# Designing a nanobody against a Runella response regulator

The nanobody covered a mostly helical surface of a response regulator from Runella. In this patch, a tyrosine and a pair of leucines lay among polar side chains, including a lysine and several glutamates.

Target sequence, possibly a single domain: MKNEKVNIFYIDDDADDRMLFEEALAEVDKSIALTALEDADELLYILDNPPPVPYLIFVDLNMPRKNGYQLLKEIKSNQSFRRFPVLILTTSAEEEAIENARLLGANAFITKPSNFASLKAILNKCLKLDWNIASPHGFVIGAN

Starting nanobody: EVQLVESGGGLVQAGGSLRLSCVASGIIDKNDLRAWYRQPPGNERDWVATILDDKTAYADSVKGRFTVSRDNAKNTLYLQMNSLEPEDTATYYCWDILLDIWGQGTLVTVSS

Folding the sequences together gives this model.
């Protein structure tokens, strides 16, 4: 903490999902700032021009123009950005999506939950984890 | 512009082996993320394997039997398929995940 607000970045082109994420995060901890974006290139610009600096970056895989795989690769291949934990938050639960995200260096994979209570539980869990430790709870994170 | 062309498919008896090739034409990153998929007759495409640099991942159904590899000098991705089973019968596709470009596919038929 150390006098800085924790800032969470969330990239998803679906406005409803961004709204739900914002509401869930606020119920978990109102002191946490959220930077919600719909465009991968906008995120990359902000990362290259701090502040703000993300504590965690949540990325949806299914986005137009530059999808979440492309964004994940750009973040993790950049010497300045690869230190930021990137958590995939997406509707897919397919074996392929999980393994491709792992290969690209994602820190966790989360299938979007079907209800608001589960979303809050997942966010609370993610905020309590120590992301300086590789895979403290395994790669796939669920509400339970 | 980038194009992917698969080859090496054919008819093989159960227990046999085949090696598929996916040649990339055009300007391509030699360390790009590429994958093999397959579409069994009358079914949806299933993921088979992915390669990024020297790292690989495989679907559970093919682990230990299939090996993905790359020859950067030839811009070619390979899928070595061993211990083939009739359930491996499918059209096999190469996919460049980051460019979202698919090849035309190559048919593999495994007879019992």
């Amino acid at each position: 903490m150390k006098n800085e607000k924790v800032n969470i970045f969330y990239i998803d082109d679906d406005a409803d999902d961004r709204m739900l994420f914002e509401e869930a995060l606020a119920e978990v901890d109102k002191s946490i700032a959220l930077t919600a974006l719909e465009d991968a290139d906008e995120l990359l610009y902000i990362l290259d021009n701090p502040p703000p600096v993300p504590y965690l970056i949540f990325v949806d895989l299914n986005m137009p123009r530059k999808n979440g795989y492309q964004l994940l690769k750009e973040i993790k291949s950049n010497q300045s950005f690869r230190r930021f934990p990137v958590l995939i938050l997406t509707t897919s639960a397919e074996e392929e999506a999980i393994e491709n995200a792992r290969l690209l260096g994602a820190n966790a994979f989360i299938t979007k939950p079907s209800n608001f209570a589960s979303l809050k539980a997942i966010l609370n869990k993610c905020l309590k984890l120590d992301w300086n430790i590789a895979s403290p709870h395994g790669f796939v994170i669920g509400a339970n | 512009e980038v194009q992917l062309v698969e080859s090496g498919g054919g008819l093989v008896q159960a227990g046999g082996s085949l090696r598929l090739s996916c040649v990339a034409s055009g300007i391509i990153d030699k360390n790009d993320l590429r994958a093999w998929y397959r579409q069994p007759p009358g079914n949806e495409r299933d993921w088979v394997a992915t390669i990024l640099d020297d790292k690989t991942a495989y679907a559970d159904s093919v682990k230990g039997r299939f090996t993905v590899s790359r020859d950067n000098a030839k811009n070619t991705l390979y899928l070595q398929m061993n211990s083939l089973e009739p359930e491996d019968t499918a059209t096999y596709y190469c996919w460049d995940i980051l460019l979202d470009i698919w090849g035309q596919g190559t048919l593999v038929t495994v007879s019992s």

All structures and outcomes here came from computer predictions, not experiments. Numbering is sequential along each chain rather than by an antibody scheme, and every mutation was made in the binder, on the running best.

## Design 1: position 57

Relative to the starting nanobody, alanine 57 to lysine made a poorer predicted binder. This CDR2 alanine had rested against the target's Glu99 and Leu103. Lysine might have seemed a natural partner for the glutamate, but the complex could not be modelled reliably, perhaps because the long side chain lacked room.

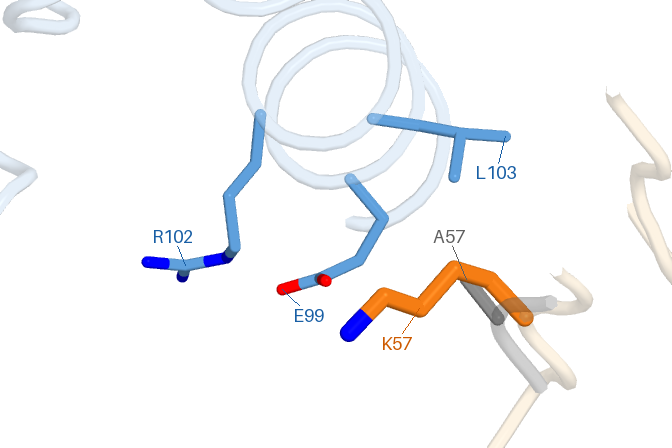
Alanine 57 to lysine, with the old side chain gray, the new one orange, and target Glu99, Arg102 and Leu103 blue. Dashes in these pictures mark polar contacts in a single prediction; some don't hold up in repeat predictions, and the text doesn't count them.

## Design 2: positions 55 and 57

If I had to sum up the prediction for lysine 55 to arginine plus alanine 57 to proline in a word, it'd be worse. In CDR2, Lys55 had only grazed target Leu103, which Ala57 also touched. No dependable structure emerged. Proline may have strained the backbone, but neither mutation was tested alone.

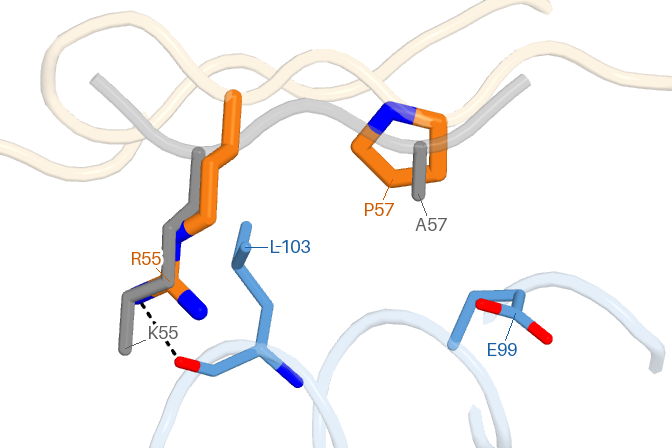
Lysine 55 to arginine and alanine 57 to proline, beside target Glu99 and Leu103.

## Design 3: positions 97 and 98

Isoleucine 97 to phenylalanine with leucine 98 to tyrosine: a worse predicted binder. Both original CDR3 residues had leaned on target Tyr69. Leu98 had also met target Gln70 and Lys73, with a backbone hydrogen bond to the glutamine. Adjacent rings may have crowded the loop, though the variant's placement was too uncertain to tell.

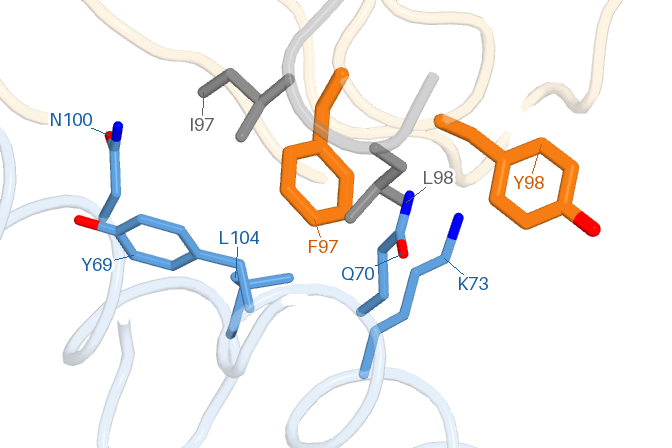
Isoleucine 97 to phenylalanine and leucine 98 to tyrosine, with target Tyr69, Gln70, Lys73, Asn100 and Leu104.

## Design 4: position 52

With leucine 52 to valine, the nanobody was predicted to bind about as tightly. The CDR2 leucine had touched target Leu104. Valine was shorter but still hydrophobic, and without a trustworthy structure its contacts remained unknown. The starting sequence stayed the running best.

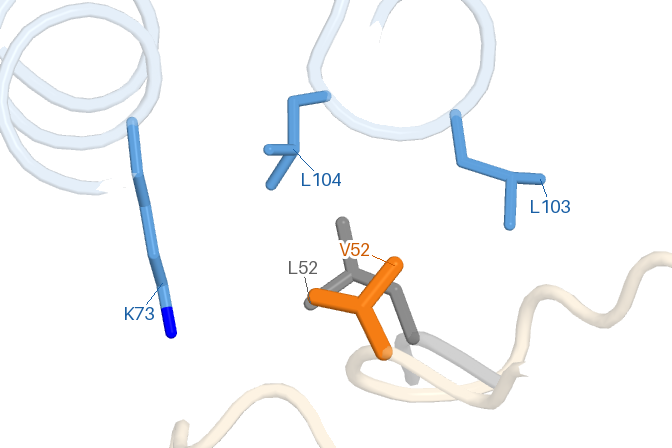
Leucine 52 to valine, near target Lys73, Leu103 and Leu104.

## Design 5: position 52

When leucine 52 to tyrosine was introduced, the computed verdict for binding was improvement. Leucine had reached only target Leu104, whereas tyrosine lay against Leu103 too. Its broad ring probably covered this hydrophobic pair more fully. Tyr52 was carried forward.

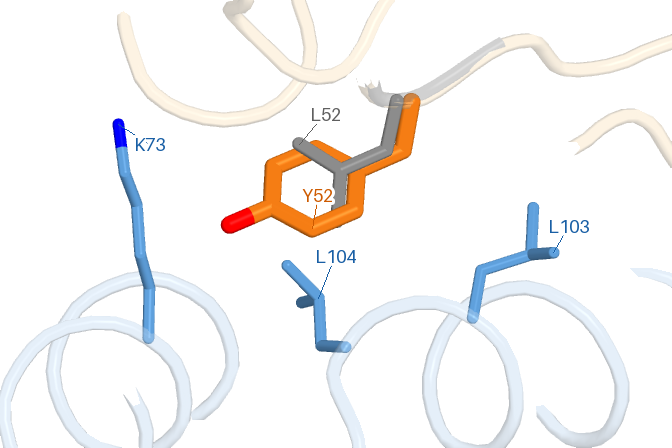
Leucine 52 to tyrosine, near target Lys73, Leu103 and Leu104.

## Design 6: position 98

For the leucine 98 to phenylalanine variant, predicted affinity stayed about level. The ring kept leucine's contacts with target Tyr69, Gln70 and Lys73 and added Leu104, but the binder's Asp32 lost its salt bridge to Lys73. Gain and loss may have cancelled, and Leu98 stayed.

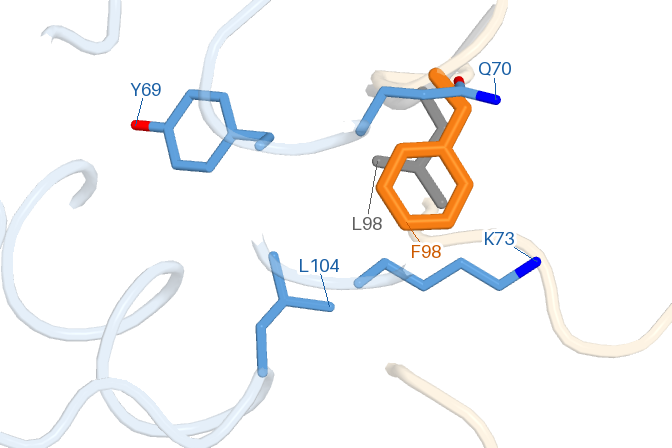
Leucine 98 to phenylalanine, among target Tyr69, Gln70, Lys73 and Leu104.

## Design 7: positions 56 and 97

Relative to the running best, threonine 56 to serine plus isoleucine 97 to tyrosine made a better predicted binder. Position 56 in CDR2 merely brushed target Leu103 either way. Tyr97 kept isoleucine's contact with target Tyr69, packed against and hydrogen bonded to Glu96 and Asn100, and made a backbone hydrogen bond to Asn67. The binder's Leu33 also reached Tyr69.

A ring tipped with a hydroxyl plausibly suited this partly polar site, although the pairing left the credit uncertain. Both mutations were kept.

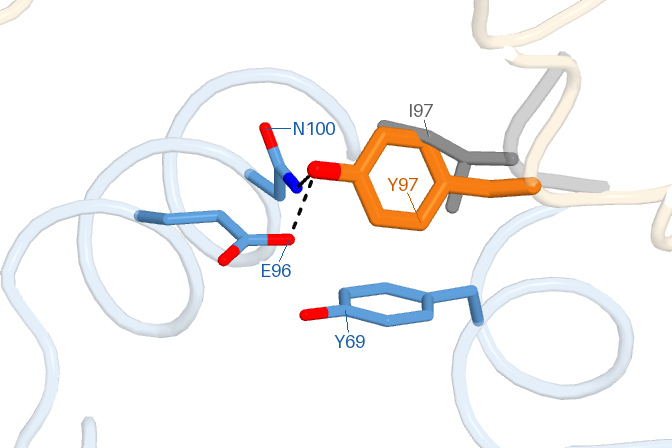
Isoleucine 97 to tyrosine, facing target Tyr69, Glu96 and Asn100.

## Design 8: position 33

In a word, the prediction for leucine 33 to methionine was worse. The CDR1 leucine had touched target Tyr69, Asn100 and Leu104, and methionine gave up Tyr69. The binder's Tyr97 and Leu98 also lost some packing, suggesting that branched leucine supported this cluster better than a flexible chain did.

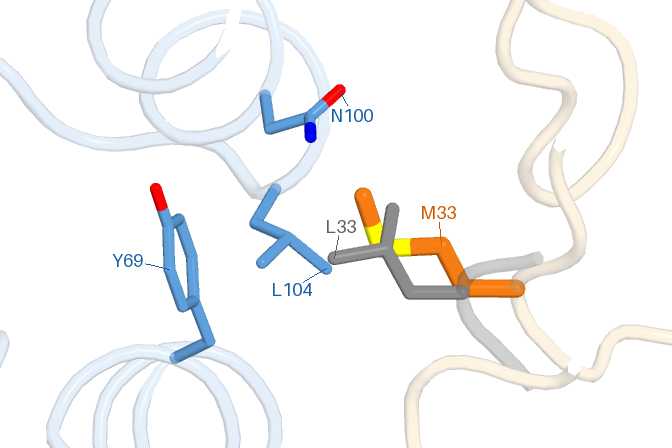
Leucine 33 to methionine, with target Tyr69, Asn100 and Leu104.

## Design 9: position 57

Alanine 57 to aspartate: a far worse predicted binder. No reliable complex was obtained, but alanine's former contacts suggested a reason. Aspartate would have put a negative charge beside the target's acidic Glu99 and hydrophobic Leu103. Since lysine had also fared badly, the site seemed to prefer something small and uncharged.

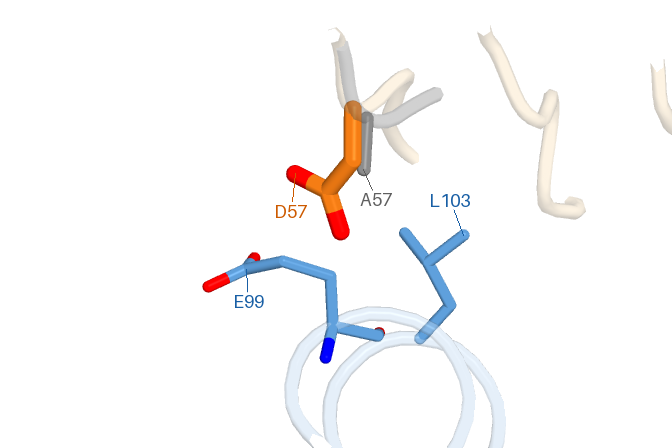
Alanine 57 to aspartate, laid onto the earlier design's pose beside target Glu99 and Leu103.

## Design 10: position 56

With serine 56 to arginine, the nanobody was predicted to bind less tightly. Arginine added bulk and charge, yet both residues only skimmed target Leu103, so the contacts did not explain the decline.

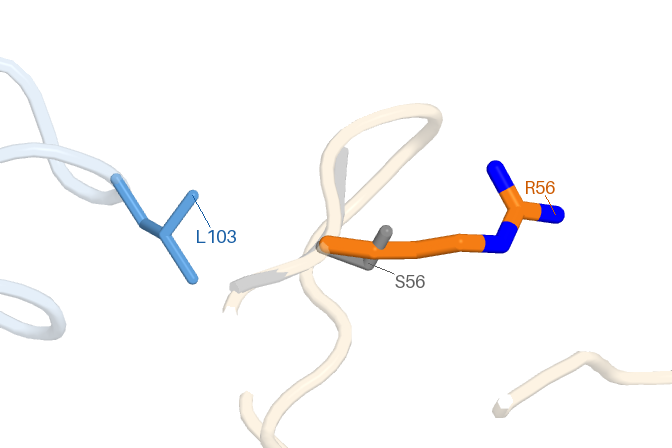
Serine 56 to arginine, near target Leu103.

## Design 11: position 98

When leucine 98 to proline was introduced, the computed verdict was impaired binding. Proline kept target Gln70 but let go of Tyr69 and Lys73. The binder's Tyr97 lost its hold on target Glu96, and its Leu33 left target Tyr69. New contacts, including a backbone hydrogen bond from binder Asn31 to target Lys73, evidently fell short of compensating. Proline's rigid backbone may have reshaped CDR3.

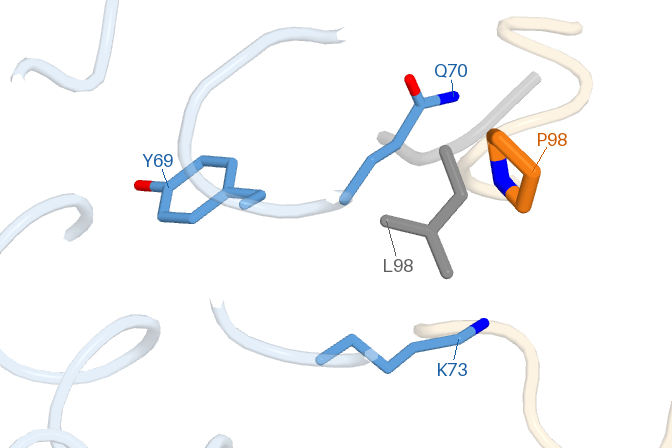
Leucine 98 to proline, beside target Tyr69, Gln70 and Lys73.

## Design 12: position 97

For the tyrosine 97 to lysine variant, predicted affinity fell sharply. Lysine still touched target Tyr69 and formed a salt bridge with Glu96, but lost Asn100 and Asn67, while binder Leu33 slipped off Tyr69. A charge pair apparently could not replace tyrosine's combination of packing and hydrogen bonding.

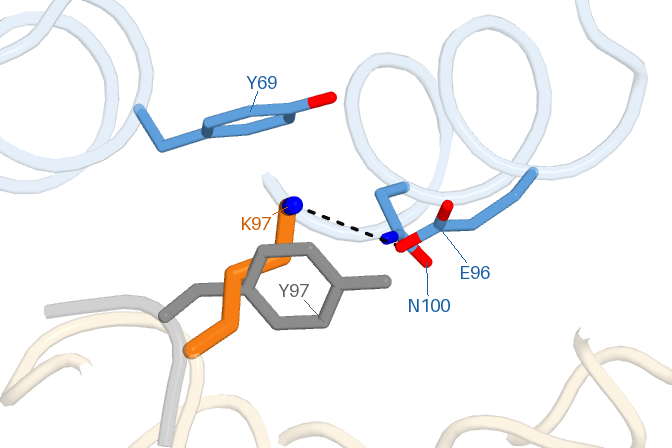
Tyrosine 97 to lysine, facing target Tyr69, Glu96 and Asn100.

## Design 13: positions 59 and 97

Relative to the running best, alanine 59 to leucine plus tyrosine 97 to glutamine made a much poorer predicted binder. Position 59 in CDR2 hardly met target Glu95 in either form. Gln97 retained only target Tyr69, making none of tyrosine's hydrogen bonds, and the binder's Leu33 and Leu98 lost packing too. That pointed toward position 97 without isolating it.

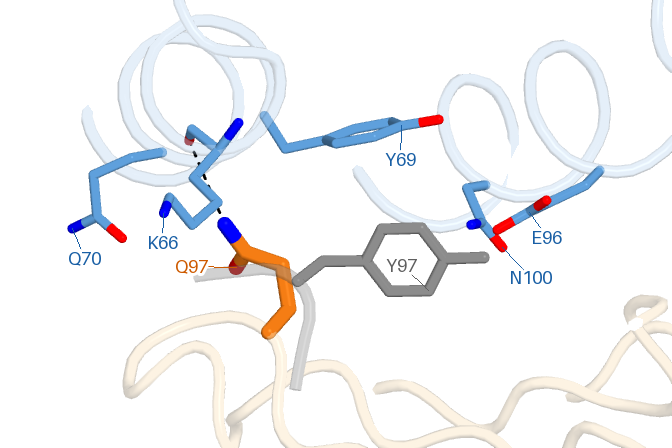
Tyrosine 97 to glutamine, with target Lys66, Tyr69, Gln70, Glu96 and Asn100.

## Design 14: position 98

Summed up in a word, the prediction for leucine 98 to aspartate was better. Leucine's packing on target Tyr69, Gln70 and Lys73 gave way to a salt bridge with Lys73 and a backbone hydrogen bond to Gln70. Binder Asn31 gained a backbone hydrogen bond to the same lysine, although binder Leu33 and Ala57 shed contacts. Matching the lysine's charge seemed worth more here than hydrophobic contact, and Asp98 joined the running best.

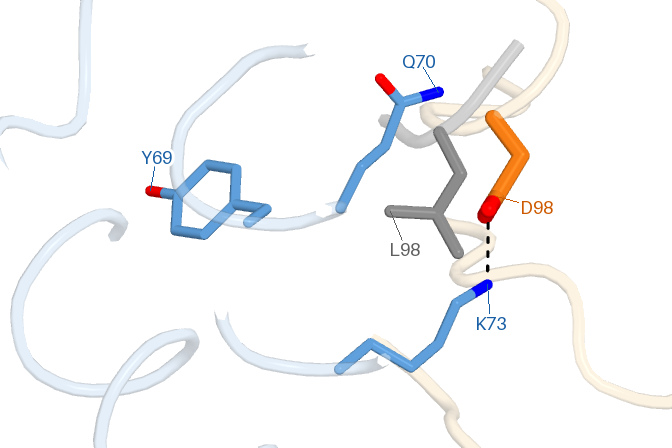
Leucine 98 to aspartate, beside target Tyr69, Gln70 and Lys73.

## Design 15: positions 31 and 33

Asparagine 31 to aspartate with leucine 33 to methionine: a worse predicted binder. In CDR1, position 31 kept its backbone hydrogen bond to target Lys73, while methionine traded target Tyr69 for Asn100. The echo of design 8 made methionine the likelier cause.

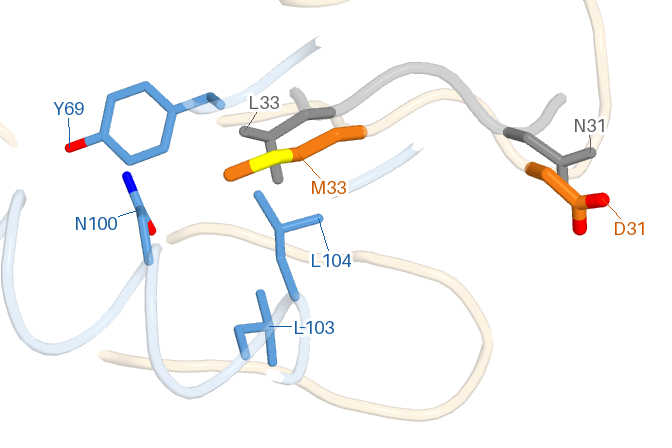
Asparagine 31 to aspartate and leucine 33 to methionine, with target Tyr69, Asn100, Leu103 and Leu104.

## Design 16: positions 31 and 53

With asparagine 31 to aspartate and aspartate 53 to leucine, the nanobody was predicted to bind about as tightly. Asp31 added packing and a salt bridge to its backbone bond with target Lys73, but binder Leu33 lost target Tyr69. Position 53 in CDR2 made no lasting contact before or after. Another acid may have offered little to a lysine that already had a partner. Neither mutation was kept.

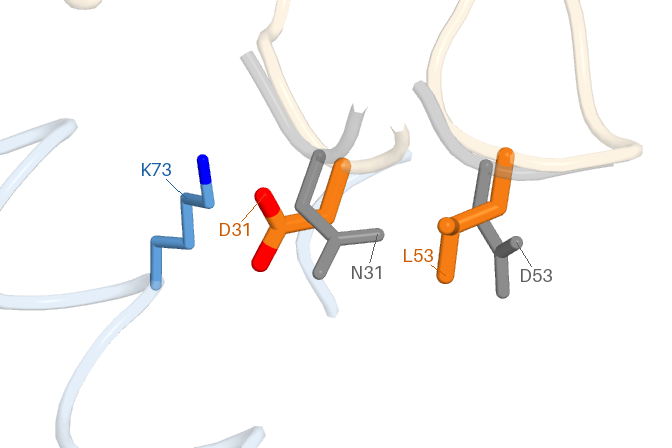
Asparagine 31 to aspartate and aspartate 53 to leucine, with target Lys73.

## Design 17: position 97

When tyrosine 97 to tryptophan was introduced, the computed verdict was severely impaired binding. The larger ring kept target Tyr69 and spread onto Gln70 and Lys73, abandoning the hydrogen bonds to Glu96 and Asn100. Binder Asp32 regained its salt bridge to target Lys73, but binder Asn31 and Leu33 lost contacts. Aromatic bulk was apparently no substitute for a well-placed hydroxyl.

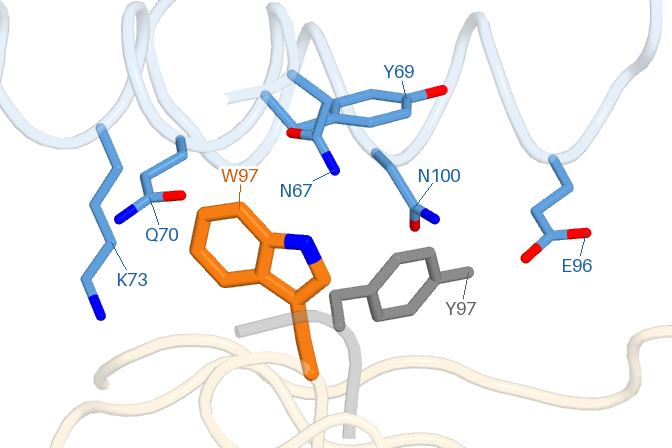
Tyrosine 97 to tryptophan, among target Asn67, Tyr69, Gln70, Lys73, Glu96 and Asn100.

## What this target wants from a binder

Design 14 was the overall best, carrying Tyr52, Ser56, Tyr97 and Asp98. It was predicted to bind far better than the start, with moderate confidence in the modelled interface.

Final sequence: EVQLVESGGGLVQAGGSLRLSCVASGIIDKNDLRAWYRQPPGNERDWVATIYDDKSAYADSVKGRFTVSRDNAKNTLYLQMNSLEPEDTATYYCWDYDLDIWGQGTLVTVSS

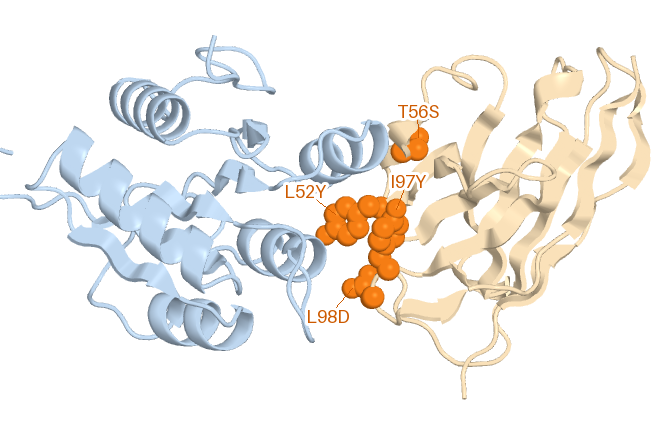
The final complex, with the target pale blue, the binder pale orange and side chains that differ from the start as orange spheres.

The predictions favored tyrosine at binder position 97, packing on target Tyr69 and hydrogen bonding to Glu96 and Asn100. They also favored aspartate at 98 opposite target Lys73, tyrosine at 52 across target Leu103 and Leu104, and leucine at 33 against target Tyr69 and Leu104. The binder's Tyr37, Trp47, Thr50 and Asp60 contacted the target's stretch from Glu95 to Leu103, but were never varied.

The predictions disfavored lysine or aspartate in place of alanine at binder position 57, arginine at 56, methionine at 33 and proline at 98. Every design that gave up Tyr97 fared far worse, even when the replacement offered a salt bridge or a larger ring.